# Mutating a minibinder against an Aestuariivirga phytoene/squalene synthase family protein

The target is a phytoene/squalene synthase family protein from Aestuariivirga.

Target sequence: MEAIVRERDRDRYLSTFFAPDGKRPHLLALYAFNAEVVKVRDVVSEPHLGMIRLQWWRDTIEGICQGAAAPQHPVAVALAGAIAEGGLPKQALLDLVTAHEFDLFHDPMPGLTELEAYLGEAWSRLIVMAAMVLDREAAPRASECAGLAGVAQGLALILGDPRHRGPFLPQGMDVKAVLGHAENRLAQAMALLPQLPRSVLPAFLPVSLTGLYLAKIDRRPEVPLQVSALRRQWHMWWTAKRWG

Starting binder: FFFGMDPKKTYKKLLKMVENFDTKMIRFILNLVARFLRYNGAGGYTVEDLKKMSKEEIIKLIKETWEKR

Computed backbone of the complex, before any changes:
Amino acid sequence: MEAIVRERDRDRYLSTFFAPDGKRPHLLALYAFNAEVVKVRDVVSEPHLGMIRLQWWRDTIEGICQGAAAPQHPVAVALAGAIAEGGLPKQALLDLVTAHEFDLFHDPMPGLTELEAYLGEAWSRLIVMAAMVLDREAAPRASECAGLAGVAQGLALILGDPRHRGPFLPQGMDVKAVLGHAENRLAQAMALLPQLPRSVLPAFLPVSLTGLYLAKIDRRPEVPLQVSALRRQWHMWWTAKRWG
Amino acid sequence: FFFGMDPKKTYKKLLKMVENFDTKMIRFILNLVARFLRYNGAGGYTVEDLKKMSKEEIIKLIKETWEKR
């Protein structure tokens, strides 16, 4: 699990070091599962092949929840542990898979409302699920902050690579306007963050980098975002110390 | 369908998306409808069930579910 998350989602990988030792394996399982679902768009030649892979994950999740042995897939085995002991509900996992069906059909995003709904179902949901792993009873209190934070985070990732803008940004959208919207959502999330239980804060550490990313994108919107692993690690460590 | 979003804002945004959607986003929007219905006590609708319904029938279902919550 560590290698998968480190390679595919380094910011979330780094955040897991601030989780309790008993919770960290389940966060890694969740983030590795997310990486597998997100990867489907990039590894299939046709949308229908992608739908088959997403259906395999649905069947796997259903089977695990009904007591079946996990299939011969390292991420599925780890996910079974996170379901059994990590407090991850079946329906949340299924809804995450369903959100990524959009990725497969290369449809243009109709508008900002639909884009925010997609980011909420994919990025914000992942933050809430990570909070459930950390503290299932406190996680509902994080939902509004996660909703706002996930939109800002997802917009920063889309804007950070100009190649992603065509598939995910509505046609005719002004990049500077989308940046302003992302900054607004981030500011709203950060205003709520101090009210959250300390137990769920590691789920939000990846979002701590979003402000840095948006500022760099704003300065050079045509250049793919690049931030060194060392700078991301240092920033997150400093943020975790300040939050905690 | 943002977690933590005000239920009335969620309802209004969902109606707007259904009223203005085209066939290119139908699966995504219908997944949002299915989740709205589940969260508001009218669960049991799949995307495939909703695909068999007209836009007008879906809008009516959303409104009735909101009114009964």

All structures and effects on binding here come from computational prediction, with nothing measured.

## Helix 2 and the N-terminal loop

Step 1 is R27Y/R35Q, both in binder helix 2. Arg27 forms a salt bridge with target Glu101, while Arg35 bridges to target Glu121 and lies against Asp95, close to the like-charged Arg125. The predicted complex appears far less stable than the reference, here the starting design. It has no reliable pose, perhaps because both salt bridges go at once.

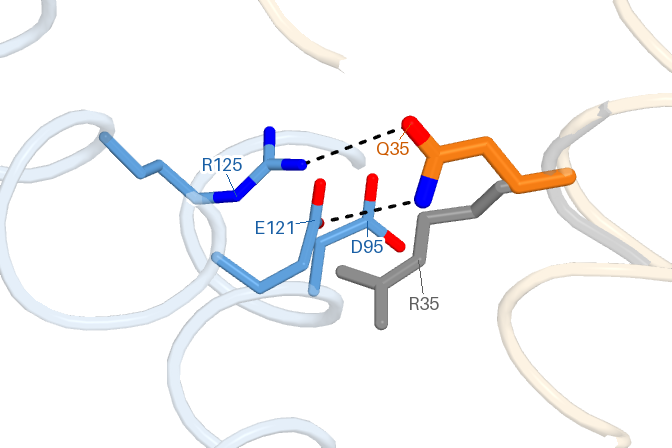
R35Q beside target Asp95, Glu121 and Arg125, with the old side chain gray, the new one orange and target residues blue. Here and below, any dashes link polar atoms that lie close in one sampled model; the text goes by what most predictions agree on, which may be fewer bonds.

Step 2, F1T/F2G/F3V, changes the binder's N-terminal loop. Phe1 grazes target Glu121, Phe2 rests on Ala117, and Phe3 meets Arg125, Val128 and Ser143. The predicted effect is much weaker binding. The binder cannot be placed with confidence, plausibly because the loop loses so much hydrophobic surface.

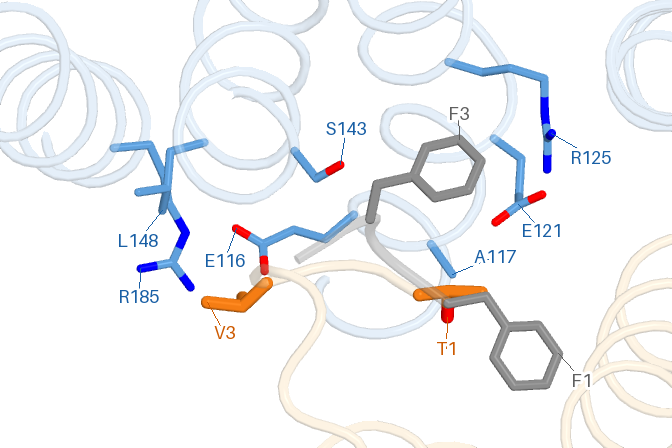
F3V and F1T laid onto the earlier pose, near target Ala117, Glu121, Arg125 and Ser143.

Step 3, R35E, reverses the binder's charge between target Asp95 and Glu121. Predicted binding is far worse than the reference's. No dependable pose emerges, and putting a carboxylate between two acids is the probable cause.

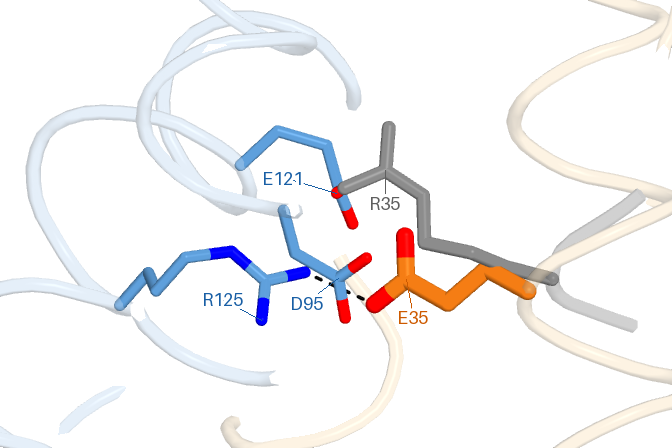
R35E with target Asp95, Glu121 and Arg125.

Step 4 is F3I/F28H. Binder Phe3 still sits by target Arg125, Val128 and Ser143, and Phe28 in helix 2 lies against Ala117 and Tyr118. The modelled complex appears more stable, so this becomes the reference. Ile3 meets target Ser124 and Gly147. His28 keeps the old contacts, adds Phe102, Met109 and Glu114, and hydrogen bonds to the Glu114 backbone. Binder Phe21, Ile29 and Leu32 also gain contacts. A ring that can hydrogen bond may suit this spot, though either mutation could explain the gain.

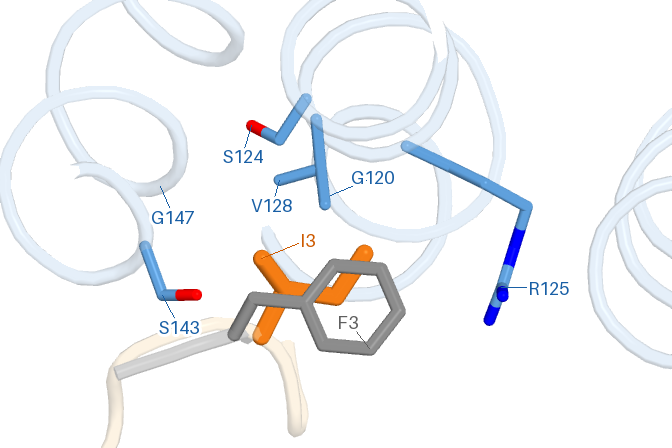
F3I among target Ser124, Arg125, Val128, Ser143 and Gly147.

Step 5 is R35K, where the binder's arginine now bridges to both target Asp95 and Glu121. Binding is expected to get stronger, and the mutation is kept. Lys35 retains both salt bridges and also lies snugly against Asp95. Its slimmer tip may fit better, although target Arg125 remains close.

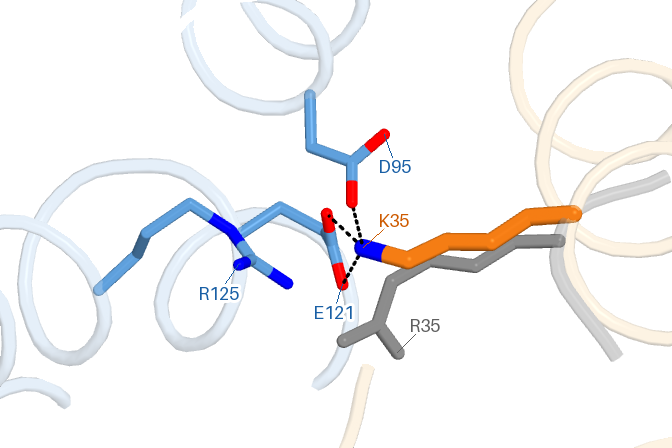
R35K with target Asp95, Glu121 and Arg125.

## The connecting loop, the N-terminus and their neighbors

Step 6, F21P, replaces a ring in the loop between the binder's helices that rests on target Pro110. Predicted binding is much poorer than the reference's. There is no trustworthy pose, and either the lost contact or proline's constraint on the backbone could be responsible.

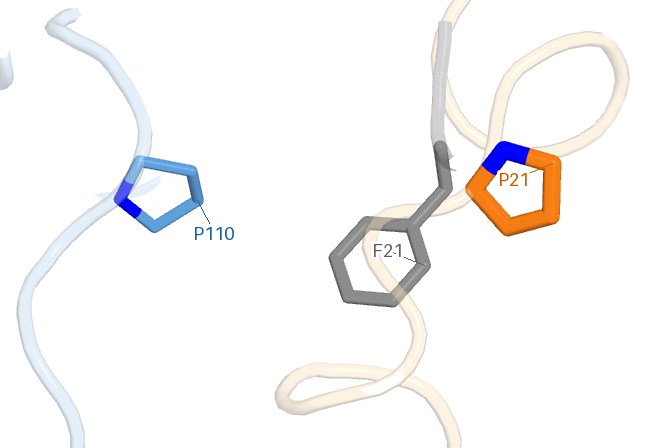
F21P next to target Pro110.

Step 7 is I3M/F21K. Binder Ile3 touches target Gly120, Ser124 and Gly147, and Phe21 touches Pro110. The computed complex appears more stable and becomes the reference. Met3 keeps Ser124 and Gly147 and reaches Arg125 and Val128, perhaps thanks to its longer, flexible chain. Lys21 makes no lasting contact, but binder Thr23 picks up Pro110, while Phe2 loses target Thr113. The ring at 21 seems dispensable, which points to the backbone as the problem with proline.

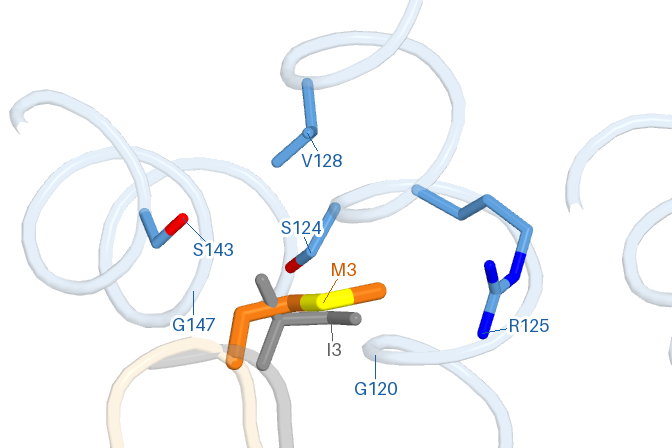
I3M among target Ser124, Arg125, Val128 and Gly147.

Step 8 is F2L/I29L. Binder Phe2 covers target Glu116 and Ala117, and Ile29 in helix 2 meets Glu114. The predicted result is weaker binding, so the reference stays. Leu29 keeps its contact, but Leu2 only brushes Ala117. Binder His28 gains Ala117 as Phe1 loses it, and Lys35 loses its bridge to target Asp95. The smaller residue at 2 may loosen the loop, though it is not tested alone.

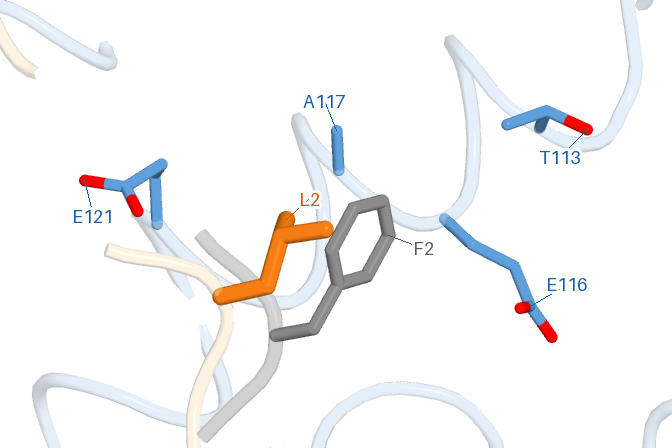
F2L near target Thr113, Glu116, Ala117 and Glu121.

Step 9, F2W/H28F, changes that same Phe2 along with binder His28, which hydrogen bonds to the target's Glu114 backbone. Modelled binding is worse than the reference's. Trp2 keeps the old contacts, while Phe28 loses Met109, Glu114 and the hydrogen bond. Binder Phe1 and Leu32 leave target Ala117, and Met3 leaves Gly147. The lost hydrogen bond is a reasonable suspect, but the bulkier tryptophan could contribute.

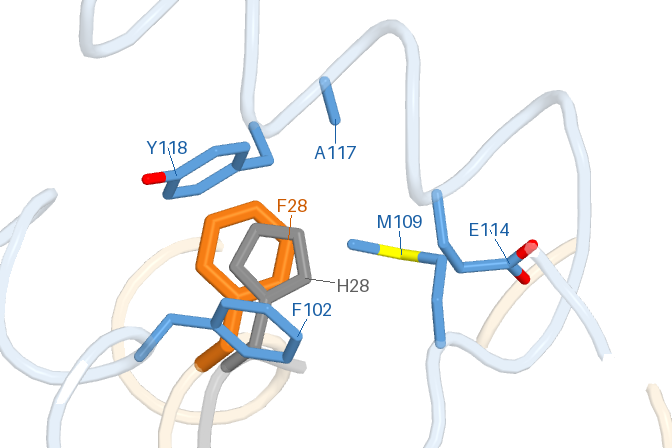
H28F among target Phe102, Met109, Glu114, Ala117 and Tyr118.

## Contacts in and around the helices

Step 10 is I26E/L32K. Binder Ile26, just before helix 2, rests on target Asp107 and Pro110, and Leu32 within the helix rests on Ala117. The predicted complex appears far less stable than the reference. No convincing pose forms, presumably because charges replace hydrophobic contacts, with the glutamate landing near an aspartate.

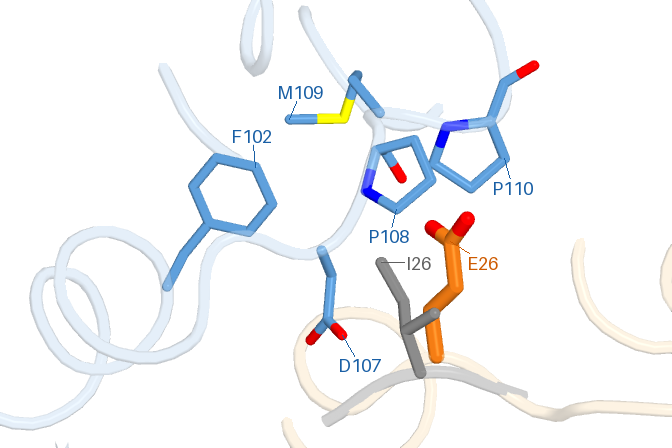
I26E laid onto the earlier pose, near target Phe102, Asp107, Met109 and Pro110.

Step 11, R27A, trims the binder arginine that lies along target Glu101 and Phe105 and pairs with Glu101. Binding is expected to get much weaker. This mutation alone leaves the pose uncertain, suggesting that the salt bridge, the long side chain or both anchor helix 2.

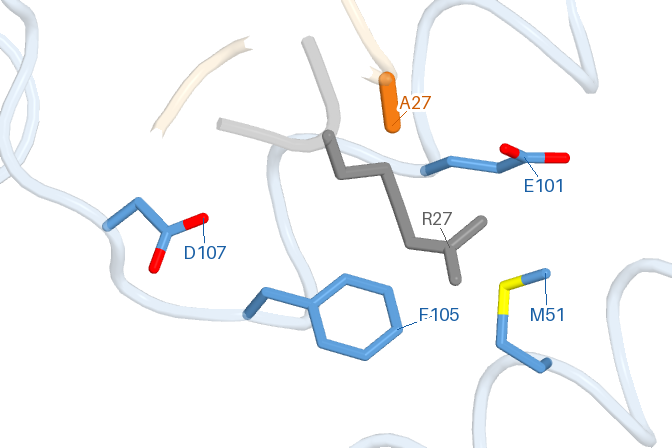
R27A with target Met51, Glu101, Phe105 and Asp107.

Step 12 is M3L/M17H. Binder Met3 contacts target Ser124, Arg125, Val128 and Gly147, while Met17 in helix 1 contacts Thr113 and Glu114. Computed binding is far worse than the reference's, with no reliable placement. Position 3 has already accepted phenylalanine and isoleucine, so I suspect the more polar histidine at 17, but the pair cannot be separated.

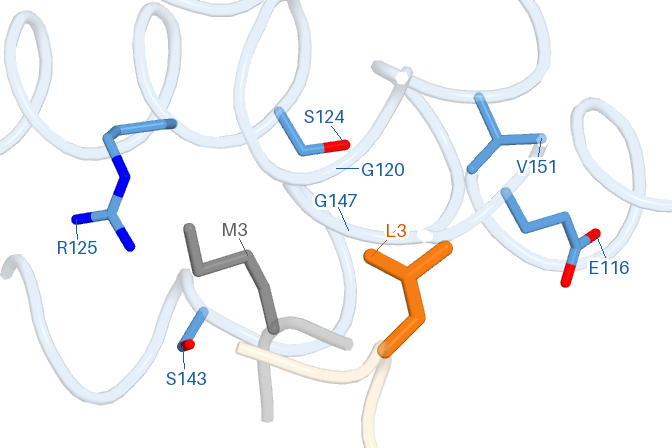
M3L near target Gly120, Ser124, Arg125, Ser143 and Gly147.

## The face of helix 2

Step 13 is K35N/R38H. Binder Lys35 bridges to target Asp95 and Glu121, and Arg38 bridges to Asp95 while touching Gln91. The modelled complex appears far less stable than the reference. Its pose is unresolved, possibly because these shorter side chains supply neither the salt bridges nor enough contact to replace them.

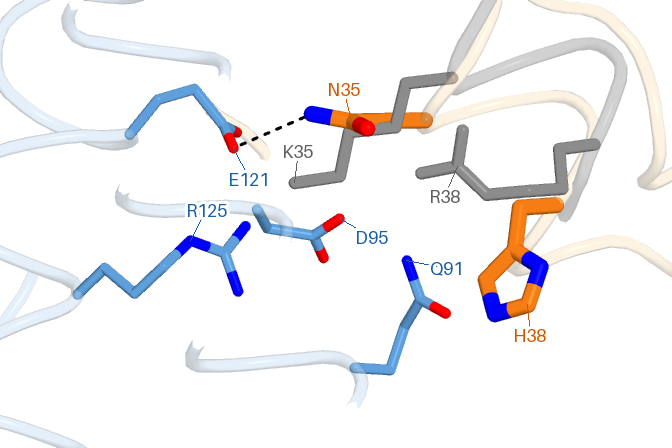
K35N and R38H with target Gln91, Asp95, Glu121 and Arg125.

Step 14, D22K/K35M/R38Q, changes the same salt-bridging pair plus binder Asp22, a loop residue with no consistent target contact. The predicted effect is stronger binding, making this the reference. Met35 lies across target Asp95, Thr98 and Glu121, Gln38 just skims Gln91, and Lys22 stays free. The backbones of binder Phe1 and Phe2 gain hydrogen bonds to target Gly120 and Glu121, respectively, although Phe2 leaves Glu116 and Ala117 and Met3 leaves Ser124.

No single mutation can take the credit, but positive charge at 35 and 38 is evidently optional here. Arginine, lysine and methionine at 35 share a long nonpolar stretch, which may be what matters. Methionine also avoids repulsion from target Arg125.

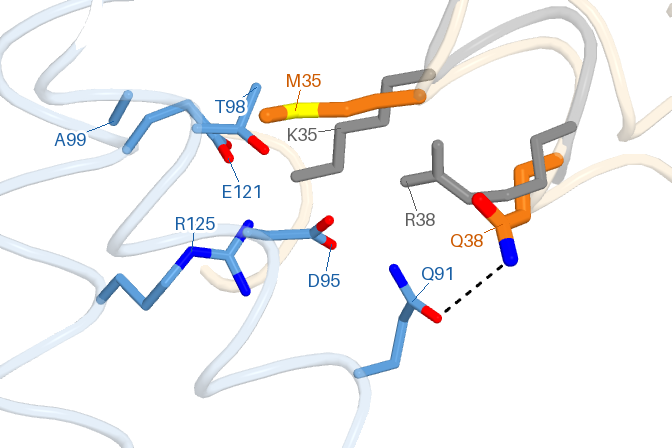
K35M and R38Q with target Gln91, Asp95, Thr98, Glu121 and Arg125.

Step 15 is K12E/H28F. Binder Lys12 in helix 1 has no persistent target contact, while His28 sits among target Phe102, Met109, Glu114, Ala117 and Tyr118, hydrogen bonded to the Glu114 backbone. Predicted binding is far worse than the reference's, and no credible pose remains. This again favors histidine at 28, but the contacts don't explain why the drop exceeds that in step 9, and the charge reversal may contribute.

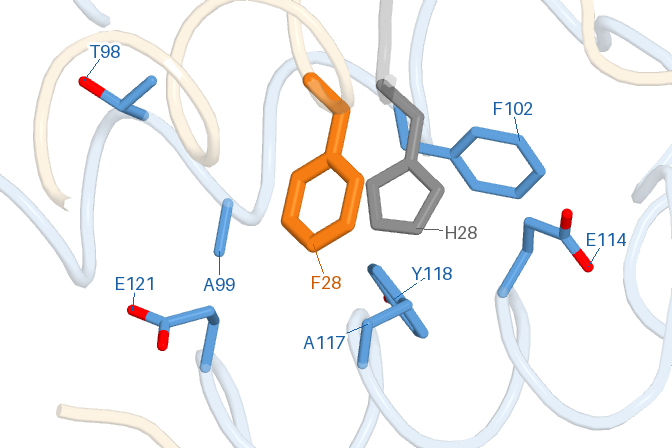
H28F among target Phe102, Glu114, Ala117 and Tyr118.

## The whole interface

The best design comes from step 14 and carries F3M/F21K/D22K/F28H/R35M/R38Q. It is predicted to bind far better than the start, with a confidently modelled interface.

Final binder: FFMGMDPKKTYKKLLKMVENKKTKMIRHILNLVAMFLQYNGAGGYTVEDLKKMSKEEIIKLIKETWEKR

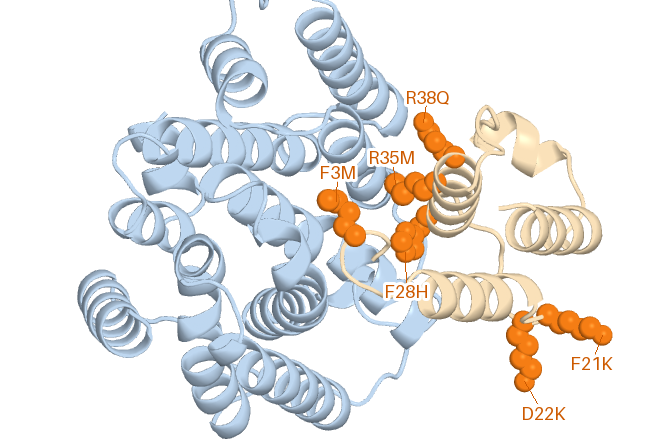
The final complex, with the target pale blue, the binder pale orange and side chains that differ from the start as orange spheres.

The predictions favor a binder anchored by helix 2: arginine at 27 against target Glu101 and Phe105, histidine at 28 bonding to the Glu114 backbone, and a long, largely nonpolar side chain at 35 across Asp95, Thr98 and Glu121. Binder Asn31 adds a hydrogen bond to target Glu101, and Tyr39 bonds to Asp95 and Arg125, though neither is mutated here.

On evidence from combined mutations, they also favor phenylalanines at binder positions 1 and 2, methionine at 3 reaching target Ala92, Arg125, Val128 and Met132, and hydrophobic residues at 17, 26 and 32. The clearest things to avoid are an acid at 35, alanine at 27 and proline at 21. Stripping bulk from the N-terminal loop and putting charges at 26 and 32 also look unfavorable.